User: The target is competence protein J (ComJ) from Pseudomonadota: MSKLGLNIYLSYSQLCIFASSLAQPFNDWSDRNYSQGFSWRPGSVSFRALFADGDHKVNLFINEPIQKLGTECIRAFRVPFESFDGKIEIGSISDLSPLEIPAGKYSLQVEFLNHAEGGVPEINIRFNEGETDFEIIRADVDIELSNEFDLIARPAT

The starting minibinder has 63 residues: MSNRPMTEEDLAELRRKTEEELGDPPISPEEERIVRALFQNAPYPVTLDDLVEFLRKYRERKQ

Backbone model:
Amino acid sequence: MSKLGLNIYLSYSQLCIFASSLAQPFNDWSDRNYSQGFSWRPGSVSFRALFADGDHKVNLFINEPIQKLGTECIRAFRVPFESFDGKIEIGSISDLSPLEIPAGKYSLQVEFLNHAEGGVPEINIRFNEGETDFEIIRADVDIELSNEFDLIARPAT
Amino acid sequence: MSNRPMTEEDLAELRRKTEEELGDPPISPEEERIVRALFQNAPYPVTLDDLVEFLRKYRERKQ
Repeated sequence: MSKLGLNIYLSYSQLCIFASSLAQPFNDWSDRNYSQGFSWRPGSVSFRALFADGDHKVNLFINEPIQKLGTECIRAFRVPFESFDGKIEIGSISDLSPLEIPAGKYSLQVEFLNHAEGGVPEINIRFNEGETDFEIIRADVDIELSNEFDLIARPAT
Repeated sequence: MSNRPMTEEDLAELRRKTEEELGDPPISPEEERIVRALFQNAPYPVTLDDLVEFLRKYRERKQ
């Protein structure tokens, strides 16, 4: 059970979360990945963030009870995630933060929050032990809400 | 979505544009690694001009 705050500079609307052990940690983006808002494979996922470039406040929750989403959340996803050896990275291609979470299978929930005028955009990242299905929990105008996902991205070379 | 690996020709052109717009210093090895990854792995196509602007912001943050 823990909470952690990070400052991460995102570039090109991309938030990356992956196992540190992957030799090629980044994913290709198909057109469907773009419209669904994420590009996923076991151990590596990237999400379209709300804003193209800039500092984001990331709130990390490990095994904290999931709260009902507030109205400030305008985009949210849930995907399976696996920590292979307990070491992961969170961030963007230009600004990665190493973290340790116990090896195992997780429900990864990512929530993109609208921000107050003059404030820093916020993202909640929630890891909860267990398996889950893929879900677009909340879609905004830029995300195509559909049950048809393009899964198992190819590693970017 | 048709991202591709950066060629040596792309990198040479990026170096030229960076020198013109940002001046010194030249693109560092760390900067090169980052721009190659961004060019290939962004969720939408990234131009060389986009990468020059990225480098401007990146260098400002590192000061």

How does it sit on the target?

Expert: The prediction cannot place it reliably, so there are no trustworthy contacts to describe. All structures and outcomes here are computed, not measured, with each effect coming from a comparison of scores for predicted interfaces. Every candidate is made from the best design so far, the template, and judged against it.

User: What does N41D do in the binder's second helix?

Expert: It is inferior by the score. The substitution trades a neutral amide for a negative charge of similar size, but neither version has a dependable pose, so contacts cannot explain the drop.

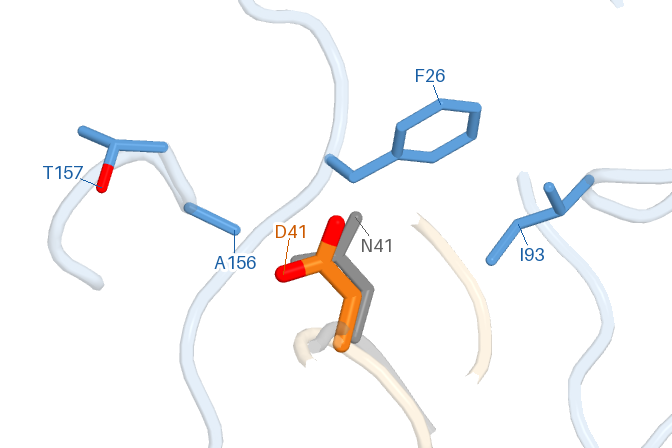
N41D is shown with the old side chain in gray, the new one in orange, and target F26, I93, A156 and T157 in blue. Here and below, any dashes link polar atoms that lie close in one sampled model; a bond that most other predictions lack is treated as absent in the text.

User: What about M1T+R61F?

Expert: By the score, this candidate is inferior. The first residue becomes smaller and more polar, while the third helix exchanges a positive charge for an aromatic ring. The binder's placement stays uncertain, and the two effects cannot be separated.

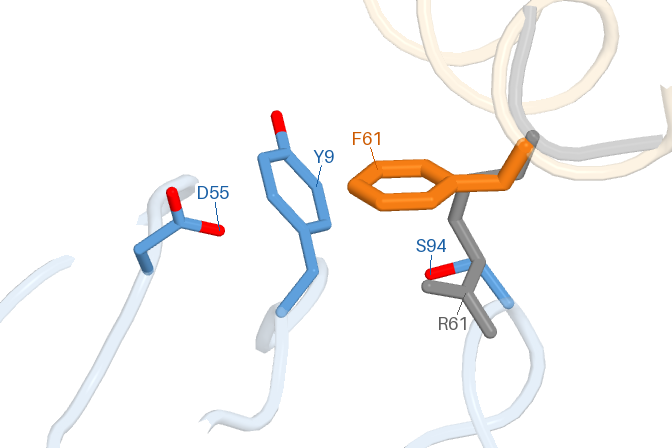
R61F is shown near target Y9, D55 and S94, with the old binder laid onto the new pose.

User: And M1K+A42L?

Expert: That pair is also inferior. It adds a positive side chain at the binder's tip and a larger hydrophobic one in the loop after the second helix. No reliable arrangement emerges to show why.

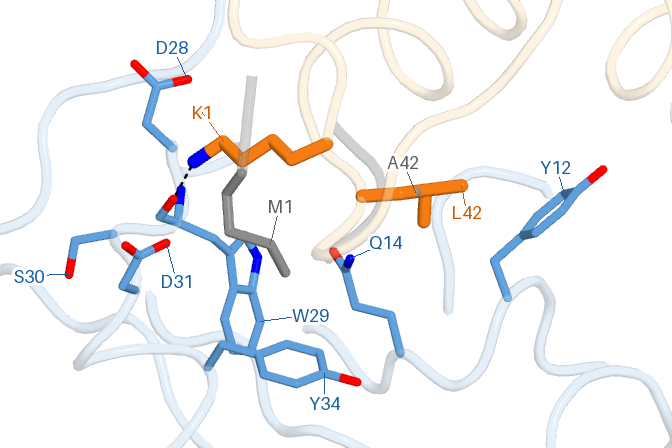
M1K+A42L appears with target Y12, Q14, W29, D31 and Y34.

User: How does Y44N fare?

Expert: It is inferior to the template by the score. A large aromatic residue in that same loop becomes a small amide. Losing surface for packing could matter, though that is only a guess without a settled pose.

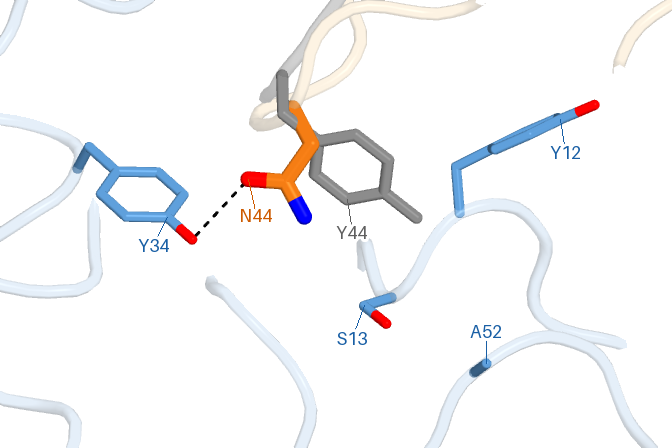
Y44N is drawn beside target Y12, S13, Y34 and A52.

User: What happens with R61S?

Expert: The score marks it as inferior. Serine removes both the reach and the charge of arginine in the third helix, but the model is too unsure of the complex to say which matters.

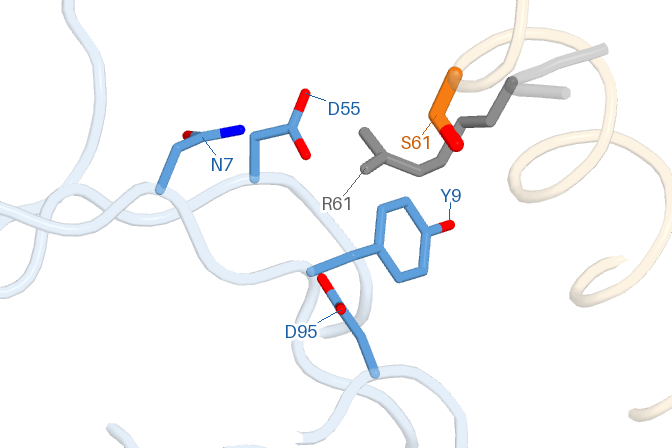
R61S is shown with target N7, Y9, D55 and D95.

User: What about M1I+A37Y?

Expert: It is about level by the score, so the starting design remains the template. The first residue stays hydrophobic and the second helix gains an aromatic ring, yet the binder still finds no definite seat.

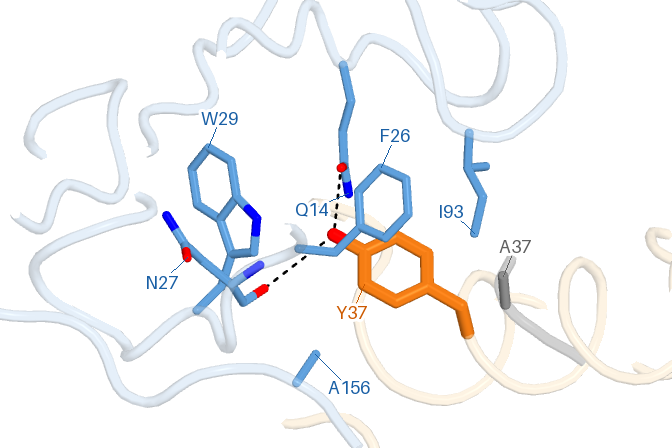
A37Y appears among target Q14, F26, N27, W29, I93 and A156.

User: And N41Y?

Expert: This candidate is far superior by the score and becomes the template. The binder now has a well-defined predicted pose. Its Y41 lies against target F26, N27, D28 and A156, makes backbone hydrogen bonds to target Q14 and W29, and forms a hydrogen bond with the backbone of target T157.

Tyrosine offers a broad ring with a polar tip, which suits a patch mixing aromatic surface with polar loop groups. Asparagine and aspartate are probably too short and polar to span it. As the only substitution, N41Y takes the credit.

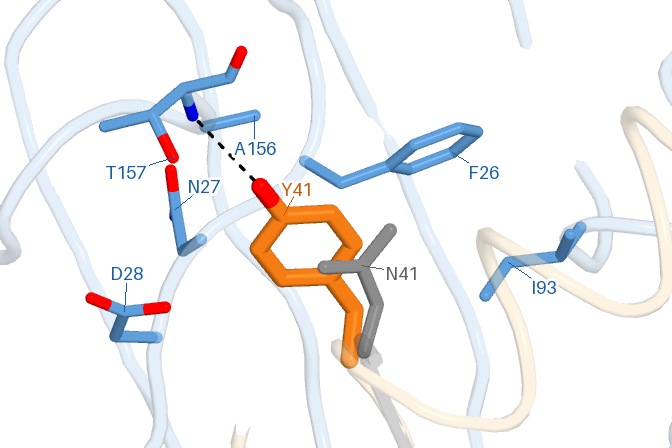
N41Y is shown with target F26, N27, D28, I93, A156 and T157.

User: How does A42L+D50N compare?

Expert: It is far inferior by the score. In the template, binder A42 rests against target Y12, and binder D50, in the third helix, makes a backbone hydrogen bond to that same residue. With both changed, the pose becomes unreliable. Leucine may crowd a space that fits alanine, but D50N could also contribute.

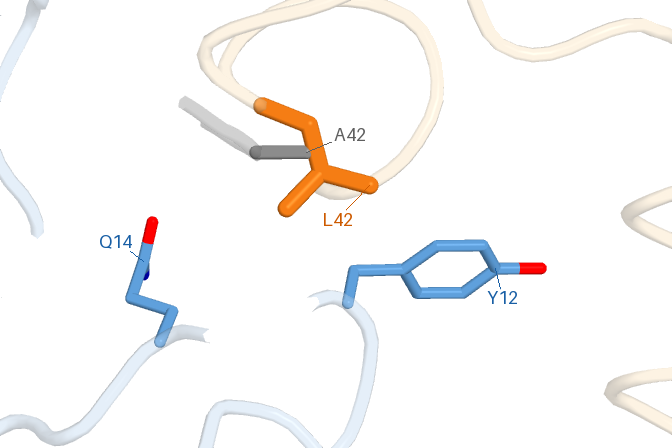
A42L is drawn next to target Y12 and Q14.

User: What does Y44F+D50S do?

Expert: It is superior by the score, and both substitutions join N41Y in the template. Binder F44 touches target Y12 and Y34, as the tyrosine does. Binder S50 keeps the backbone hydrogen bond to target Y12 and adds another hydrogen bond and close packing there, while binder L51 now reaches Y12 too.

A small, neutral hydroxyl plausibly lets the third helix approach that ring more closely than a carboxylate does. The new contacts point toward position 50, although this pair does not isolate it.

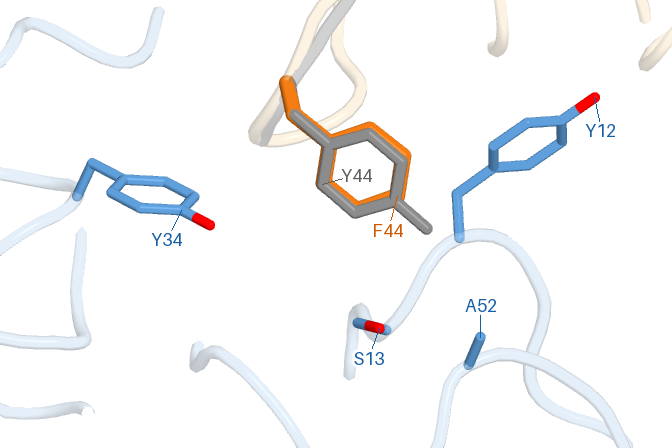
Y44F appears with target Y12, S13, Y34 and A52.

User: And R61Y?

Expert: By the score, it is far inferior. Binder R61 lies against target Y9, and tyrosine keeps that contact while adding one with target D55. However, the salt bridge between binder K57 and target D53 disappears. A flexible, positive side chain may suit this acidic area better than a rigid ring, and an added contact need not make up for a disturbance nearby.

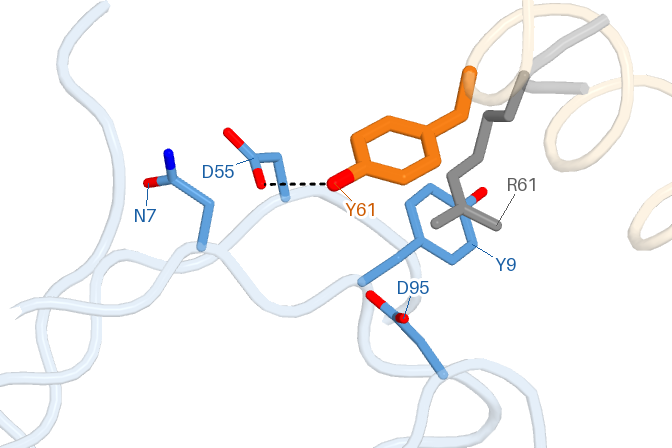
R61Y is shown beside target N7, Y9, D55 and D95.

User: What about L38V+S50D?

Expert: The candidate is far inferior by the score. In the template, binder L38 reaches from the second helix to target Y12 and I93, while binder S50 hydrogen bonds to Y12. After the substitutions, the model no longer places the binder with confidence. Valine is shorter and less suited to a helix, and aspartate returns a charge beside the ring, so either or both could be responsible.

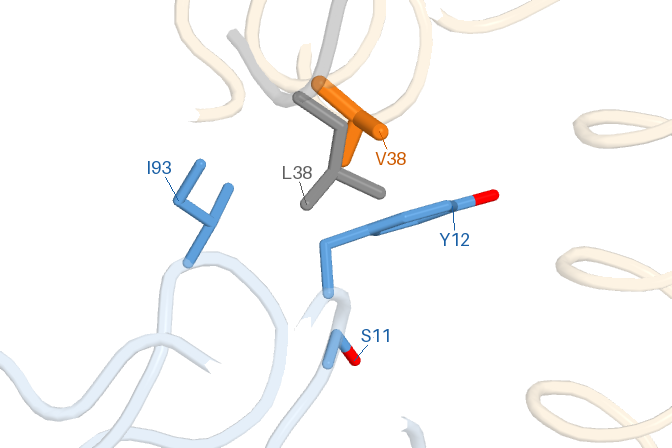
L38V is drawn with target S11, Y12 and I93.

User: How does I34H+F54N fare?

Expert: It is far inferior to the template. Binder H34, in the second helix, still touches target S94. In the third helix, binder F54 covers target S11, Y12 and S94, whereas N54 offers only a hydrogen bond to S11.

Other contacts shift as well. Binder Q40 gains a hydrogen bond to the backbone of target T157, binder R61 gains a salt bridge with target D55, and binder Y41 meets target I93. But Y41 loses its contact with target N27 and its backbone hydrogen bond to target W29, and binder A37 leaves target F26. The new polar links apparently do not replace what is lost, though neither substitution can be blamed alone.

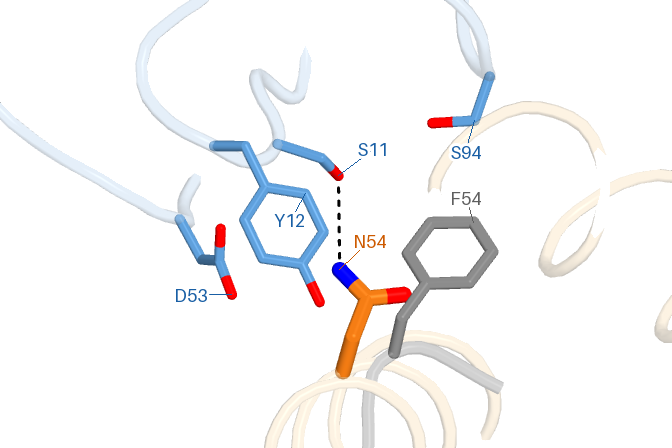
F54N appears near target S11, Y12, D53 and S94.

User: What happens with A42S+F44Y?

Expert: This pair is superior by the score and is carried forward, so the template now holds Y41, S42, S50 and the original Y44. Binder S42 sits against target Y12 just as alanine does, and binder Y44 keeps the ring contacts with target Y12 and Y34. Each substitution adds a hydroxyl, but the partners are unchanged, so the contacts do not explain the gain.

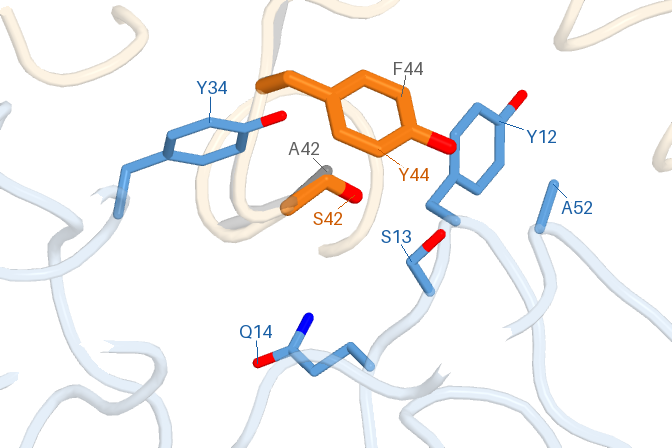
A42S+F44Y is shown with target Y12, S13, Q14, Y34 and A52.

User: And S2V+L51M?

Expert: The score puts it as far inferior. In the template, binder S2 hydrogen bonds to the backbone of target W29, and binder L51 leans on target Y12. The candidate has no dependable pose. Valine lacks serine's hydroxyl, and methionine is more flexible than leucine, so either contact might suffer.

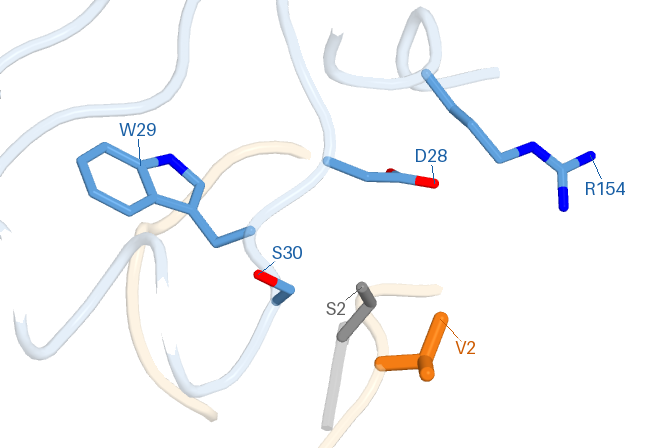
S2V is drawn alongside target D28, W29, S30 and R154.

User: What does S50D do by itself?

Expert: It is inferior by the score, so serine stays. Binder D50 retains the backbone hydrogen bond and packing with target Y12, but serine's additional hydrogen bond is gone, and binder L51 no longer touches Y12. This isolates a preference for serine over aspartate, probably for its closer fit. The drop is milder than with L38V+S50D, hinting that L38V carries its own cost, although the templates differ.

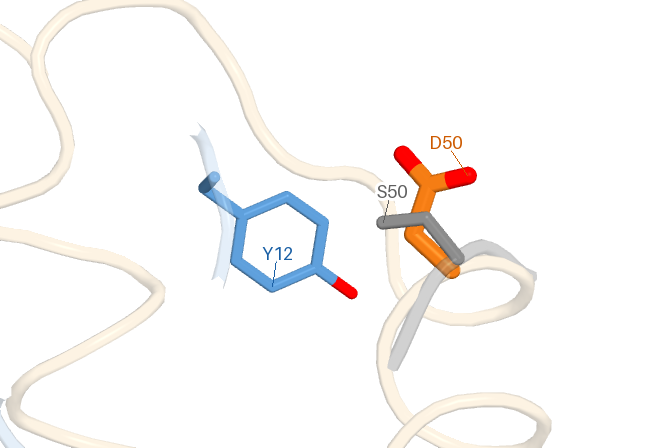
S50D is shown beside target Y12.

User: How about Y44F+V46D?

Expert: It is far inferior by the score. In the template's loop, binder Y44 contacts target Y12 and Y34, and binder V46 rests on Y12. With the pair substituted, the placement becomes uncertain. Since F44 is compatible with a defined pose in an earlier template, the likelier cause is a charge replacing valine's hydrophobic contact, but V46D is not tested alone.

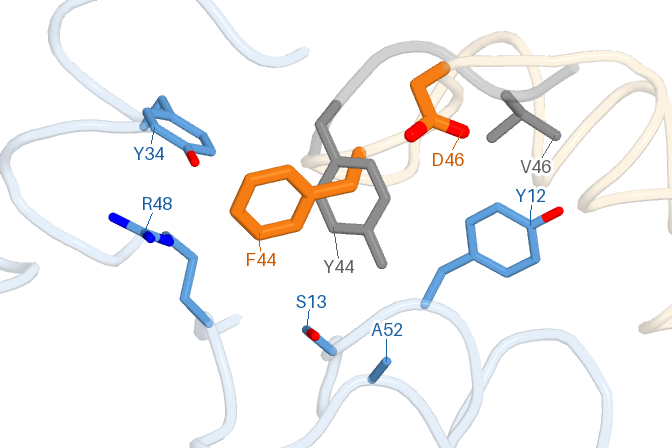
Y44F+V46D appears with target Y12, S13, Y34, R48 and A52.

User: Which design is best overall?

Expert: It is the one carrying N41Y+A42S+D50S, which is far superior to the start by the score and has a confidently predicted interface: MSNRPMTEEDLAELRRKTEEELGDPPISPEEERIVRALFQYSPYPVTLDSLVEFLRKYRERKQ

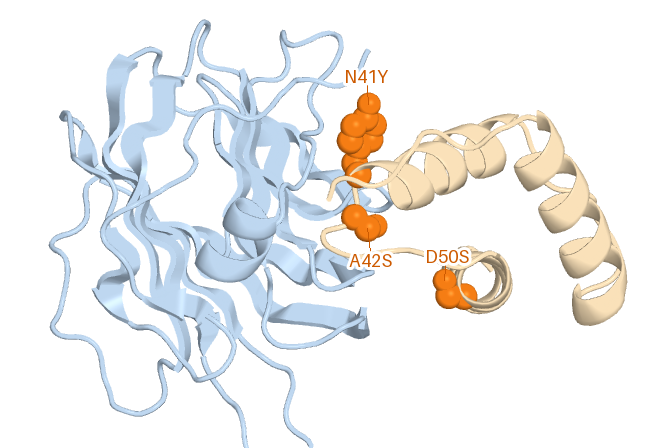
The whole final complex is shown with the target in pale blue, the binder in pale orange, and the side chains that differ from the start as orange spheres.

User: What does this target want from a binder?

Expert: Above all, the predictions favor tyrosine at binder position 41, spanning target F26 to W29 and A156. Nearby, binder A37 meets target F26 and I93, and binder P43 fits against target Q14, W29, Y34 and R48, though that proline is never varied.

They also favor a close, uncharged enclosure for target Y12. The binder supplies hydrophobic L38, V46 and L51, an aromatic ring at 44, a small residue at 42, and a hydrogen-bonding serine at 50. Of these, only position 50 is tested singly within a defined pose.

Further along, the favored design sets binder F54 against target S11 and S94, with binder I34 and Y58 also touching S94. It keeps positive side chains at binder 57, paired with target D53, and at 61, beside target Y9. Binder M1 and S2 hold on at target D31 and W29, respectively.

The predictions argue against asparagine or aspartate at binder position 41, aspartate at 50 and tyrosine at 61. Less certainly, because the evidence comes from pairs, they discourage added bulk at 42, a negative charge at 46, a shorter side chain at 38 and loss of the ring at 54.